User: A phenylalanine on a helix, just after two glutamates, is the most distinctive residue of this site on an ABC transporter permease from Candidatus Rokubacteria bacterium.

The target is: MTLLRHRTVGFLLAVAVLWGGWEAFIRLTAPGRIDPALARALGGGPVDVAVTLGFTPEEFHIRLFQTYGVVSGVRGTTVLMNRVRDEDVQRIARHYWVQRIAPR

The starting nanobody is: QVQLQESGGGLVQAGGSLRLSCAASGGTSGLVMMAWFRQAPGKAREFAAGIEARDGGTDYEDSVKGRFTISRDNAKNTMYLQMNSLKPEDTAVYYCAALVMRRVGGGGRSIVLEYWGKGTQVTVSS

The two are predicted to dock like this:
């Protein structure tokens, strides 16, 4: 009978569920730092954002953030950025030391 | 004071692989993130890959994604960068960097200290 082949289907389904669960977990835990107004604007092309760190950024953070978009300035503990892609907003939000991402 | 020592650089043919190591010593309490930056001749230093100290989350520059893998051994305070499918444009000095957060005073203020290694040369010949 096909019992062994049902095990193969079961394994593939389990892998798919684990990957889907991991993807959902990442998406659910990252958006909490994204301002709701910004979240509604995602999907309409690159956005301008203010990223609050809670500390004054220096070369490390400036160079890192240049990978996500154009760094237009720094005000205290906030990095001002232009033309940040939707996917890069999510990459910024996954850093646990990022406090808030808001539209500007 | 945190001190960072890179190793593993060298000359490699295009398509080859290298593994960089960065050993961190000194006071690593409050470590936030470790990363590899690179500086090609005539260019500014740029982010290549990073790893969060708290949850091990990784991030990559688009041009290295899928080819480079960053990892960290927490017990040894050592970060690694596995570089596969190397291209001539990957030729650069690779710098290890670490961010450490400290609370100052008792008022809840924090500062972030950046520590940089001396760099290790990676040369990819065509």
């Amino acid at each position: 009978m096909t019992l062994l082949r049902h095990r193969t289907v079961g394994f593939l389904l389990a892998v798919a569920v684990l990957w889907g669960g991991w993807e959902a977990f990442i998406r659910l835990t990252a958006p909490g730092r994204i301002d709701p107004a910004l979240a509604r604007a995602l999907g309409g092309g690159p956005v301008d954002v203010a990223v609050t760190l809670g500390f004054t950024p220096e070369e490390f953070h400036i160079r890192l953030f240049q990978t996500y978009g154009v760094v237009s300035g720094v005000r205290g503990t906030t990095v001002l950025m232009n033309r940040v892609r939707d996917e890069d907003v999510q990459r910024i939000a996954r850093h646990y030391w990022v406090q808030r991402i808001a539209p500007r | 004071q945190v001190q960072l020592q890179e190793s593993g650089g060298g000359l490699v043919q295009a398509g080859g692989s290298l593994r960089l190591s960065c050993a961190a010593s000194g006071g690593t309490s409050g470590l936030v993130m470790m990363a590899w930056f690179r500086q090609a001749p005539g260019k500014a230093r740029e982010f290549a890959a990073g790893i969060e100290a708290r949850d091990g989350g990784t991030d990559y520059e688009d041009s290295v994604k899928g080819r480079f893998t960053i990892s960290r051994d927490n017990a040894k305070n050592t970060m690694y960068l596995q570089m596969n499918s190397l291209k001539p444009e990957d030729t650069a000095v690779y710098y290890c960097a670490a961010l450490v957060m400290r609370r100052v005073g008792g008022g809840g203020r924090s500062i972030v200290l950046e520590y940089w290694g001396k760099g290790t040369q990676v040369t990819v010949s065509s």

How should I read the designs?

Expert: Every structure and outcome here is a computed prediction, and none is a laboratory measurement. Replacements are made in the binder and judged against the template, the best design so far. Numbering is sequential along each chain, with no antibody scheme.

User: Would E114→A in CDR3 make the binder better?

Expert: The starting nanobody has no reliable placement on the target, so the partners of all its residues, E114 included, are unknown. Probably not; predicted binding looks unchanged. Removing this negative charge leaves the placement unresolved, and the template stays.

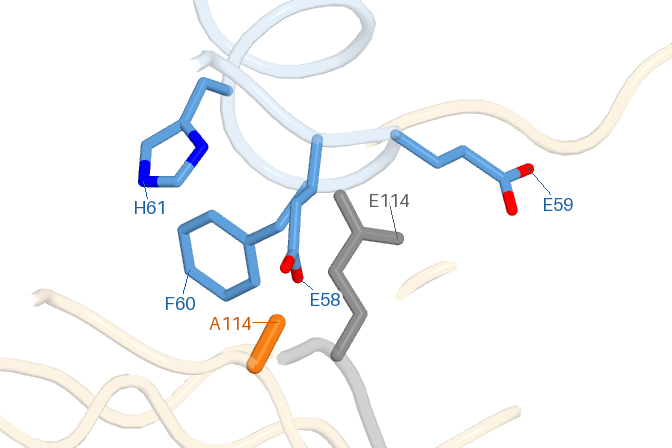
E114→A near target E58, E59, F60 and H61, with the old side chain gray, the new one orange and target residues blue. Dashes in these pictures mark polar contacts in a single prediction; the text follows the consensus of the predictions, so the two can differ.

User: If R54→F + D59→H were made, would the binder lose grip?

Expert: Both are charged CDR2 residues without known partners. Yes, its predicted grip would loosen. No clear binding mode emerges, and neither replacement can be blamed alone.

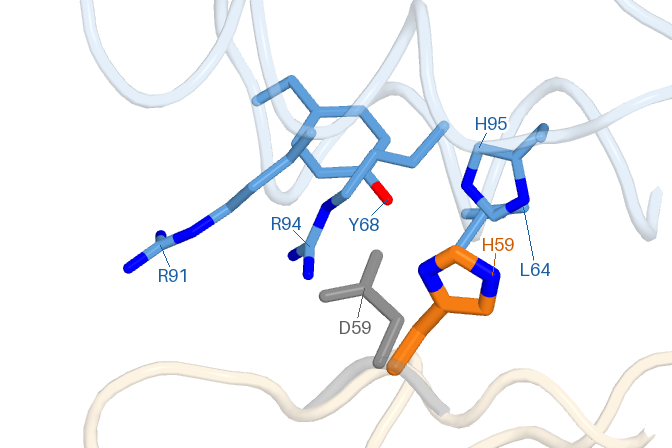
D59→H with target L64, Y68, R91, R94 and H95.

User: In which direction does R109→G + L113→Y shift affinity?

Expert: These sit in CDR3, with uncertain contacts. Downward; predicted affinity drops. Glycine adds flexibility and tyrosine adds bulk, but the structure is too doubtful to show whether either matters.

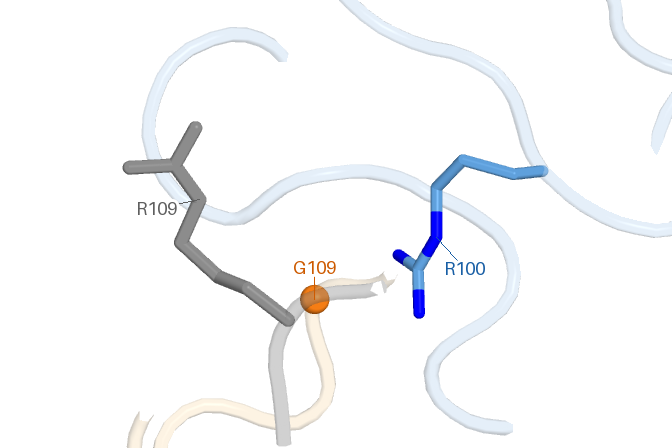
R109→G near target R100, with the old binder laid onto the new pose.

User: With L31→F + V32→P, is binding tightened or loosened?

Expert: These CDR1 neighbours have no assigned partners. Loosened, by the look of the prediction. Proline may constrain the loop awkwardly, though no dependable contacts support that guess.

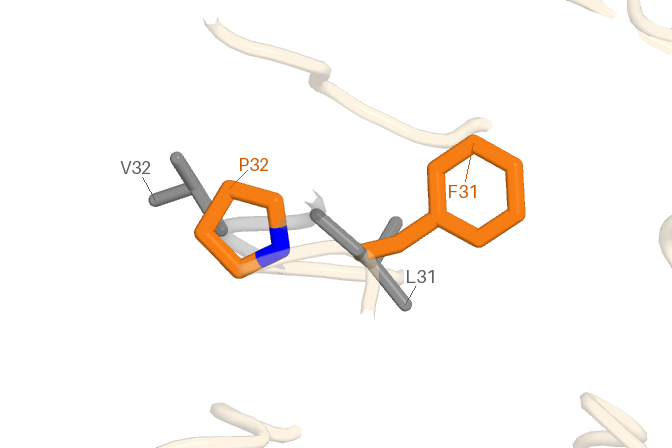
L31→F + V32→P, with the old binder overlaid on the new pose and no target residue close enough to draw.

User: Does E52→K + L99→Y leave binding intact?

Expert: E52 is in CDR2 and L99 in CDR3, their contacts unresolved. No, it is predicted to impair binding. The design remains unplaced, and the charge reversal cannot be separated from the added ring.

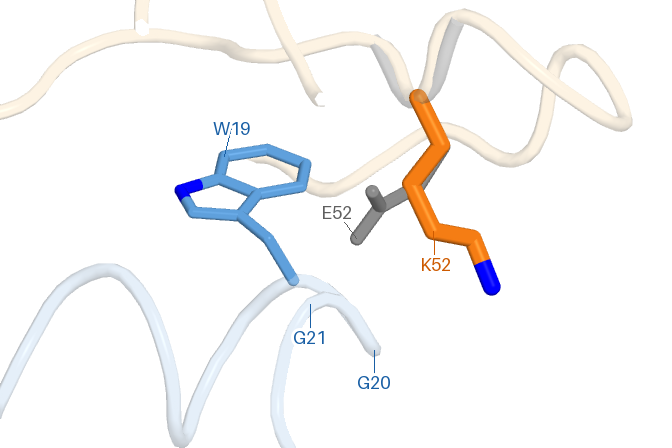
E52→K near target W19, G20 and G21, with the old binder laid onto the new pose.

User: Would R54→E make the binder better?

Expert: What this CDR2 arginine touches is unclear. Probably not; modelled binding looks worse. Both designs lacking the arginine fare poorly, which suggests it is useful, though no contact explains why.

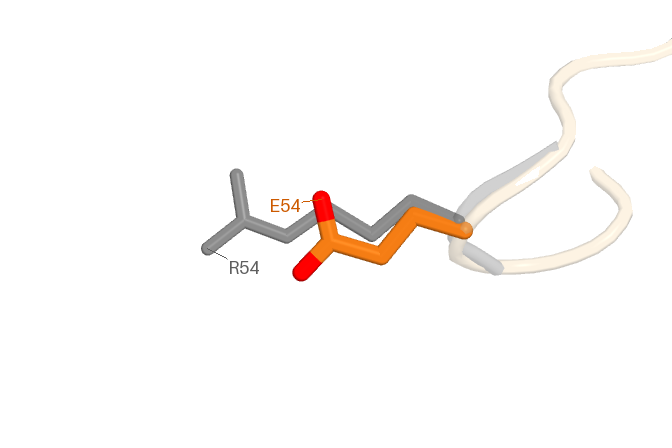
R54→E, with the old binder overlaid on the new pose and no target residue within drawing range.

User: Would the binder lose grip with L99→F?

Expert: This CDR3 leucine has no established partner. Yes, its grip is expected to loosen. The placement is still uncertain, but a rigid ring may fit poorly here, consistent with the tyrosine design.

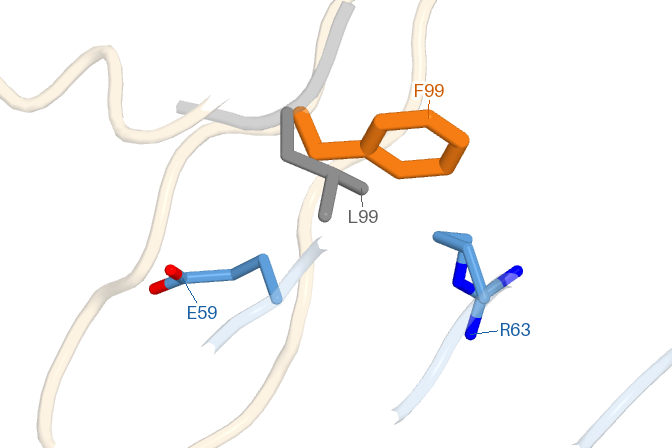
L99→F near target E59 and R63, with the old binder laid onto the new pose.

User: Which way does D59→Q shift affinity?

Expert: The contacts of this CDR2 aspartate are undetermined. Downward; computed affinity falls. Its negative charge, also absent from the histidine design, may matter, but this design offers no trustworthy pose to check.

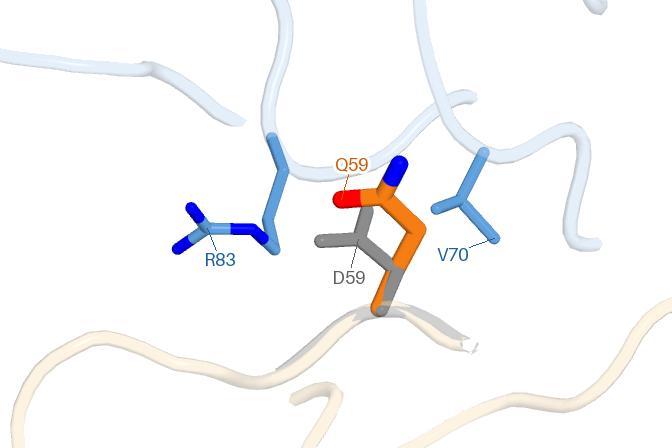
D59→Q near target V70 and R83, with the old binder overlaid on the new pose.

User: Does A35→P + E114→H tighten or loosen binding?

Expert: Neither A35 in CDR1 nor E114 in CDR3 has known contacts. It loosens predicted binding, again without a settled pose. Proline removes a backbone hydrogen-bond donor and might disturb the fold, but its effect is not isolated.

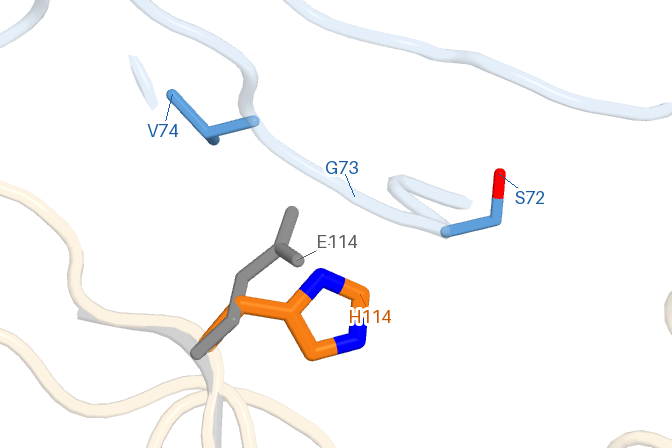
E114→H near target S72, G73 and V74, with the old binder laid onto the new pose.

User: Does L113→S leave binding intact?

Expert: This CDR3 leucine has no identifiable partner. Yes, and predicted binding improves, making this the template. The nanobody now takes a definite position, yet S113 makes no consistent contact with the target. The benefit may be indirect, perhaps through the shape the loop adopts without a greasy side chain here.

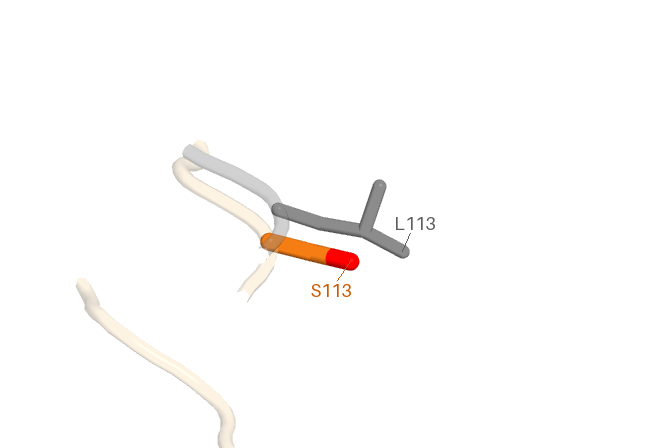
L113→S, with no target residue close enough to draw.

User: Would A98→I + L99→I improve on that template?

Expert: In CDR3, A98 grazes target F60, while L99 rests against target F60 and H61. Probably not; predicted binding looks far worse. The defined pose disappears. Isoleucine branches close to the backbone, so either replacement could crowd the target's ring.

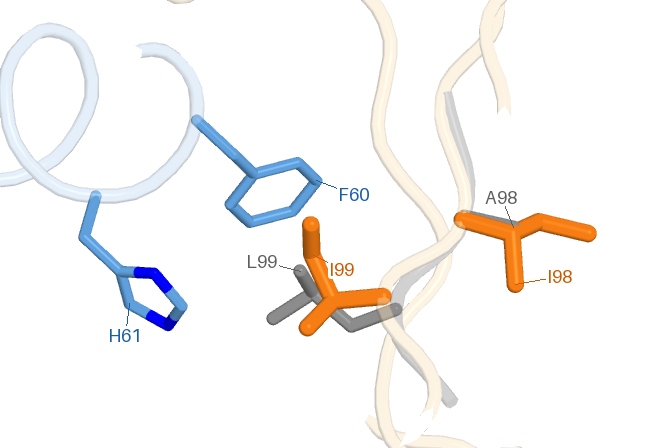
A98→I + L99→I laid onto the earlier pose, beside target F60 and H61.

User: If V32→W were made, would the binder lose grip?

Expert: V32 in CDR1 nestles against target Y96 and W97. Yes, its predicted grip would loosen sharply. The binder no longer settles, plausibly because tryptophan is too large for the space beside those rings.

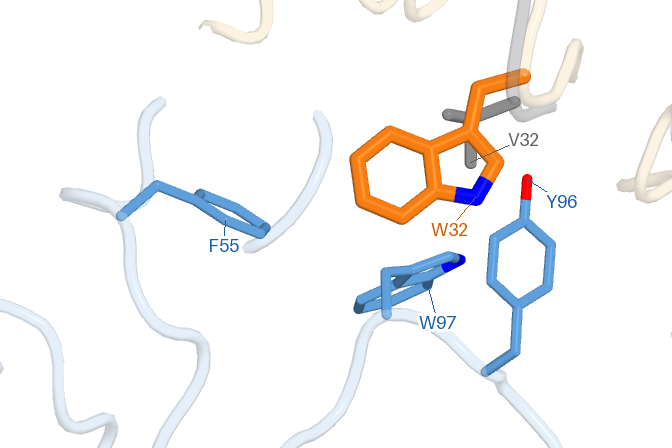
V32→W laid onto the earlier pose, with target F55, Y96 and W97.

User: Predict the direction in which M33→L + V112→I shifts affinity.

Expert: M33 in CDR1 touches target F60, L64 and H95, and V112 in CDR3 meets target F55. Steeply downward, in the prediction. The placement becomes unreliable. Both replacements remain hydrophobic, which suggests that shape matters at one or both positions.

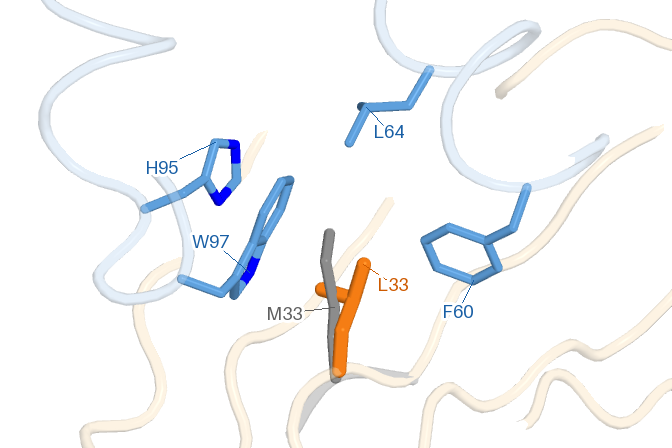
M33→L overlaid on the earlier pose, among target F60, L64, H95 and W97.

User: With E114→W, is binding tightened or loosened?

Expert: E114 lies against target E58 and F60 and hydrogen-bonds to the F60 backbone, with its negative charge close to that of E58. Greatly loosened, by the look of the prediction. No clear pose survives. Any relief from repulsion is probably outweighed by the bulk or the lost hydrogen bond.

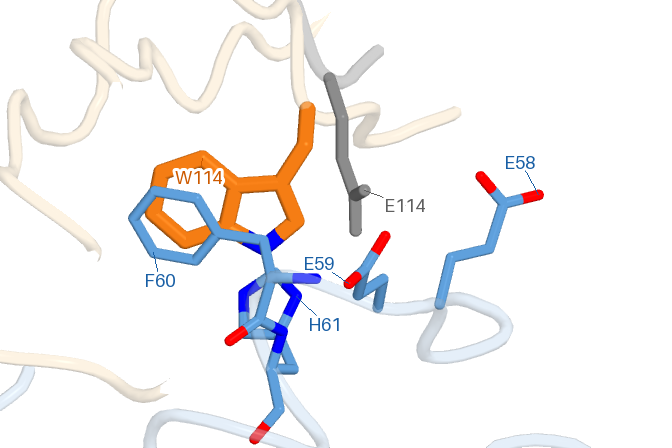
E114→W laid onto the earlier pose, near target E58, E59, F60 and H61.

User: Does L31→F + E52→D leave binding intact?

Expert: L31 only brushes target Y96, whereas E52 hydrogen-bonds to target H95 and W97. No, it severely impairs modelled binding. The binder loses its definite placement. Aspartate may be too short to make those bonds, although the phenylalanine could also be responsible.

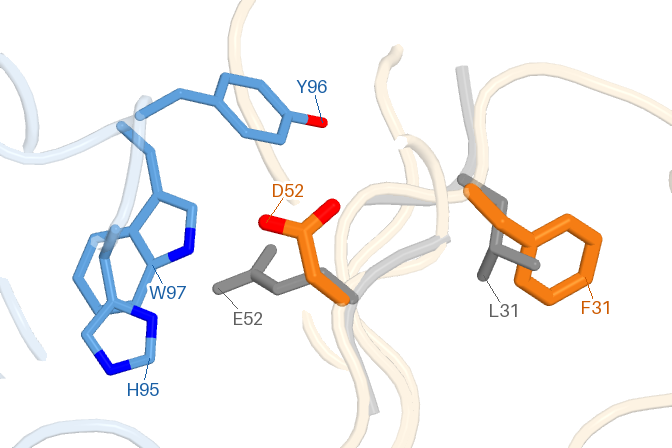
L31→F + E52→D overlaid on the earlier pose, with target H95, Y96 and W97.

User: Would M33→A make the binder better?

Expert: M33 spans target F60, L64 and H95. Probably not; predicted binding looks far worse, and the pose is lost. Alanine likely leaves a hollow. Together with the leucine design, this suggests that methionine's reach is valuable.

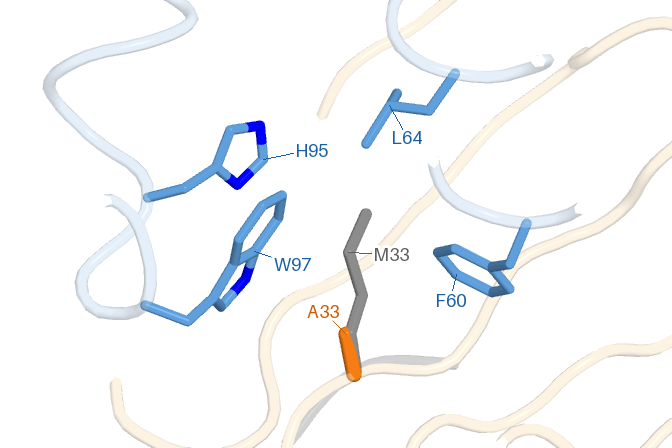
M33→A laid onto the earlier pose, among target F60, L64, H95 and W97.

User: Would the binder lose grip with S113→K + E114→S?

Expert: S113 has no lasting partner, while E114 bonds to the backbone of target F60 but sits beside the like-charged target E58. No, its predicted grip would tighten, and this becomes the template.

K113 forms a salt bridge with target E58. S114 hydrogen-bonds to that glutamate through both backbone and side chain, and still touches target F60. Elsewhere, binder L99, I111 and V112 gain contacts with target W97, F55 and H61 respectively, while binder Y60 and M101 lose theirs with target R91 and W97.

Turning repulsion into attraction is the likely benefit. Neither replacement earns sole credit, and simply removing the charge with alanine did not help the starting design.

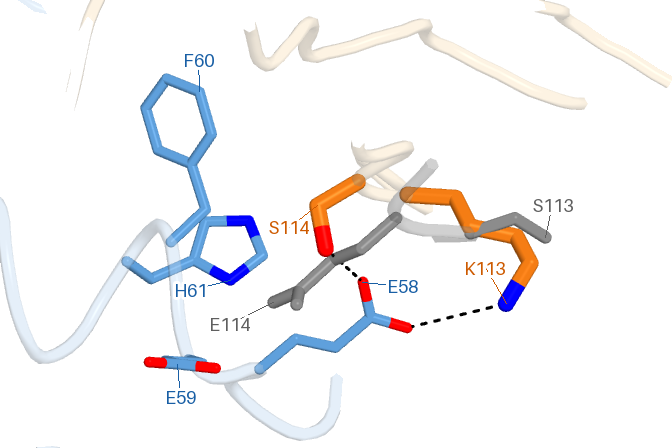
S113→K + E114→S with target E58, E59, F60 and H61.

User: In which direction does L99→M shift affinity?

Expert: L99 now sits against target F60, H61 and W97. Upward; predicted affinity rises greatly, and this becomes the template.

M99 keeps those partners and also reaches target F55. Binder M33 gains contact with target W97, and binder E52 leans on target Y96 and hydrogen-bonds to W97. Meanwhile, binder I111 releases target F55, and binder V112 releases target H61 and W97. A flexible, unbranched chain probably threads among these rings better than the branched or aromatic side chains tried here.

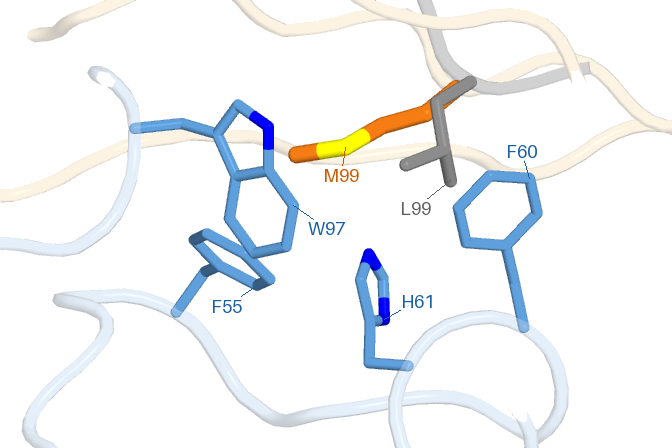
L99→M among target F55, F60, H61 and W97.

User: With E52→W, is binding tightened or loosened?

Expert: E52 hydrogen-bonds to target H95 and W97 and lies against H95 and Y96. Loosened a great deal, according to the prediction. W52 rests on target R94 and H95 without those bonds, and the binder shifts. Its V32 and M33 lose target W97, and M33 also loses target L64. Glutamate's length and ability to accept hydrogen bonds seem important, which also fits the lysine and aspartate designs.

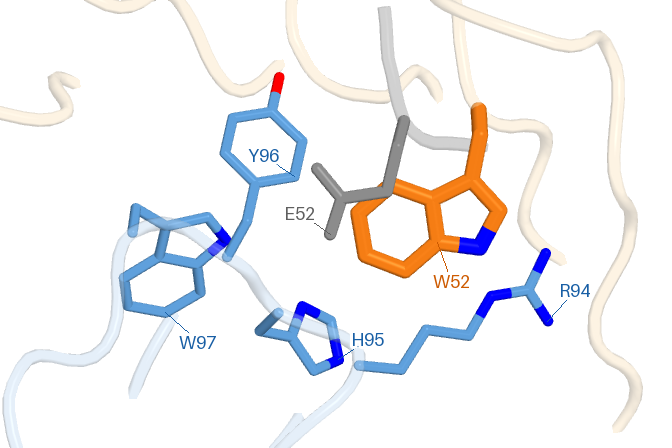
E52→W with target R94, H95, Y96 and W97.

User: Which design is best overall, and what does this target want?

Expert: The best carries L99→M + L113→K + E114→S relative to the start. It is predicted to bind far better, with a confidently modelled interface.

Its sequence is: QVQLQESGGGLVQAGGSLRLSCAASGGTSGLVMMAWFRQAPGKAREFAAGIEARDGGTDYEDSVKGRFTISRDNAKNTMYLQMNSLKPEDTAVYYCAAMVMRRVGGGGRSIVKSYWGKGTQVTVSS

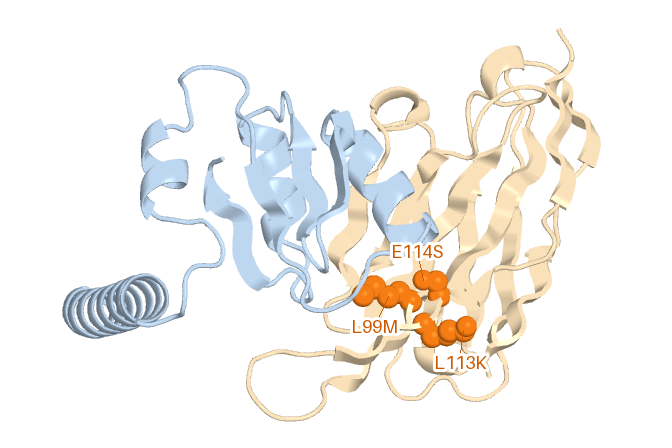
The whole final complex, with the target pale blue, the binder pale orange and side chains that differ from the start as orange spheres.

The predictions favor closely fitted hydrophobic side chains against the target's rings at F55, F60, H61, Y96 and W97. In the binder, that means flexible methionines at 33 and 99 and a compact valine at 32, with V112 against target F55. Binder A35 and A97, along with framework F37 and W116, surround target F60, though none is tested alone.

Around that core, they favor matched polar groups. These are a binder glutamate at 52 for target H95 and W97, lysine at 113 with serine at 114 for target E58, and aspartate at 59 for target Y68 and R91. Binder R54 rests on target Y96. The framework adds salt bridges from R45 to target E59 and from D62 to target R85 and R91.

The predictions argue against large rings at binder positions 32, 52, 99 and 114, against shortening M33, and against removing the native charges of binder R54 and D59.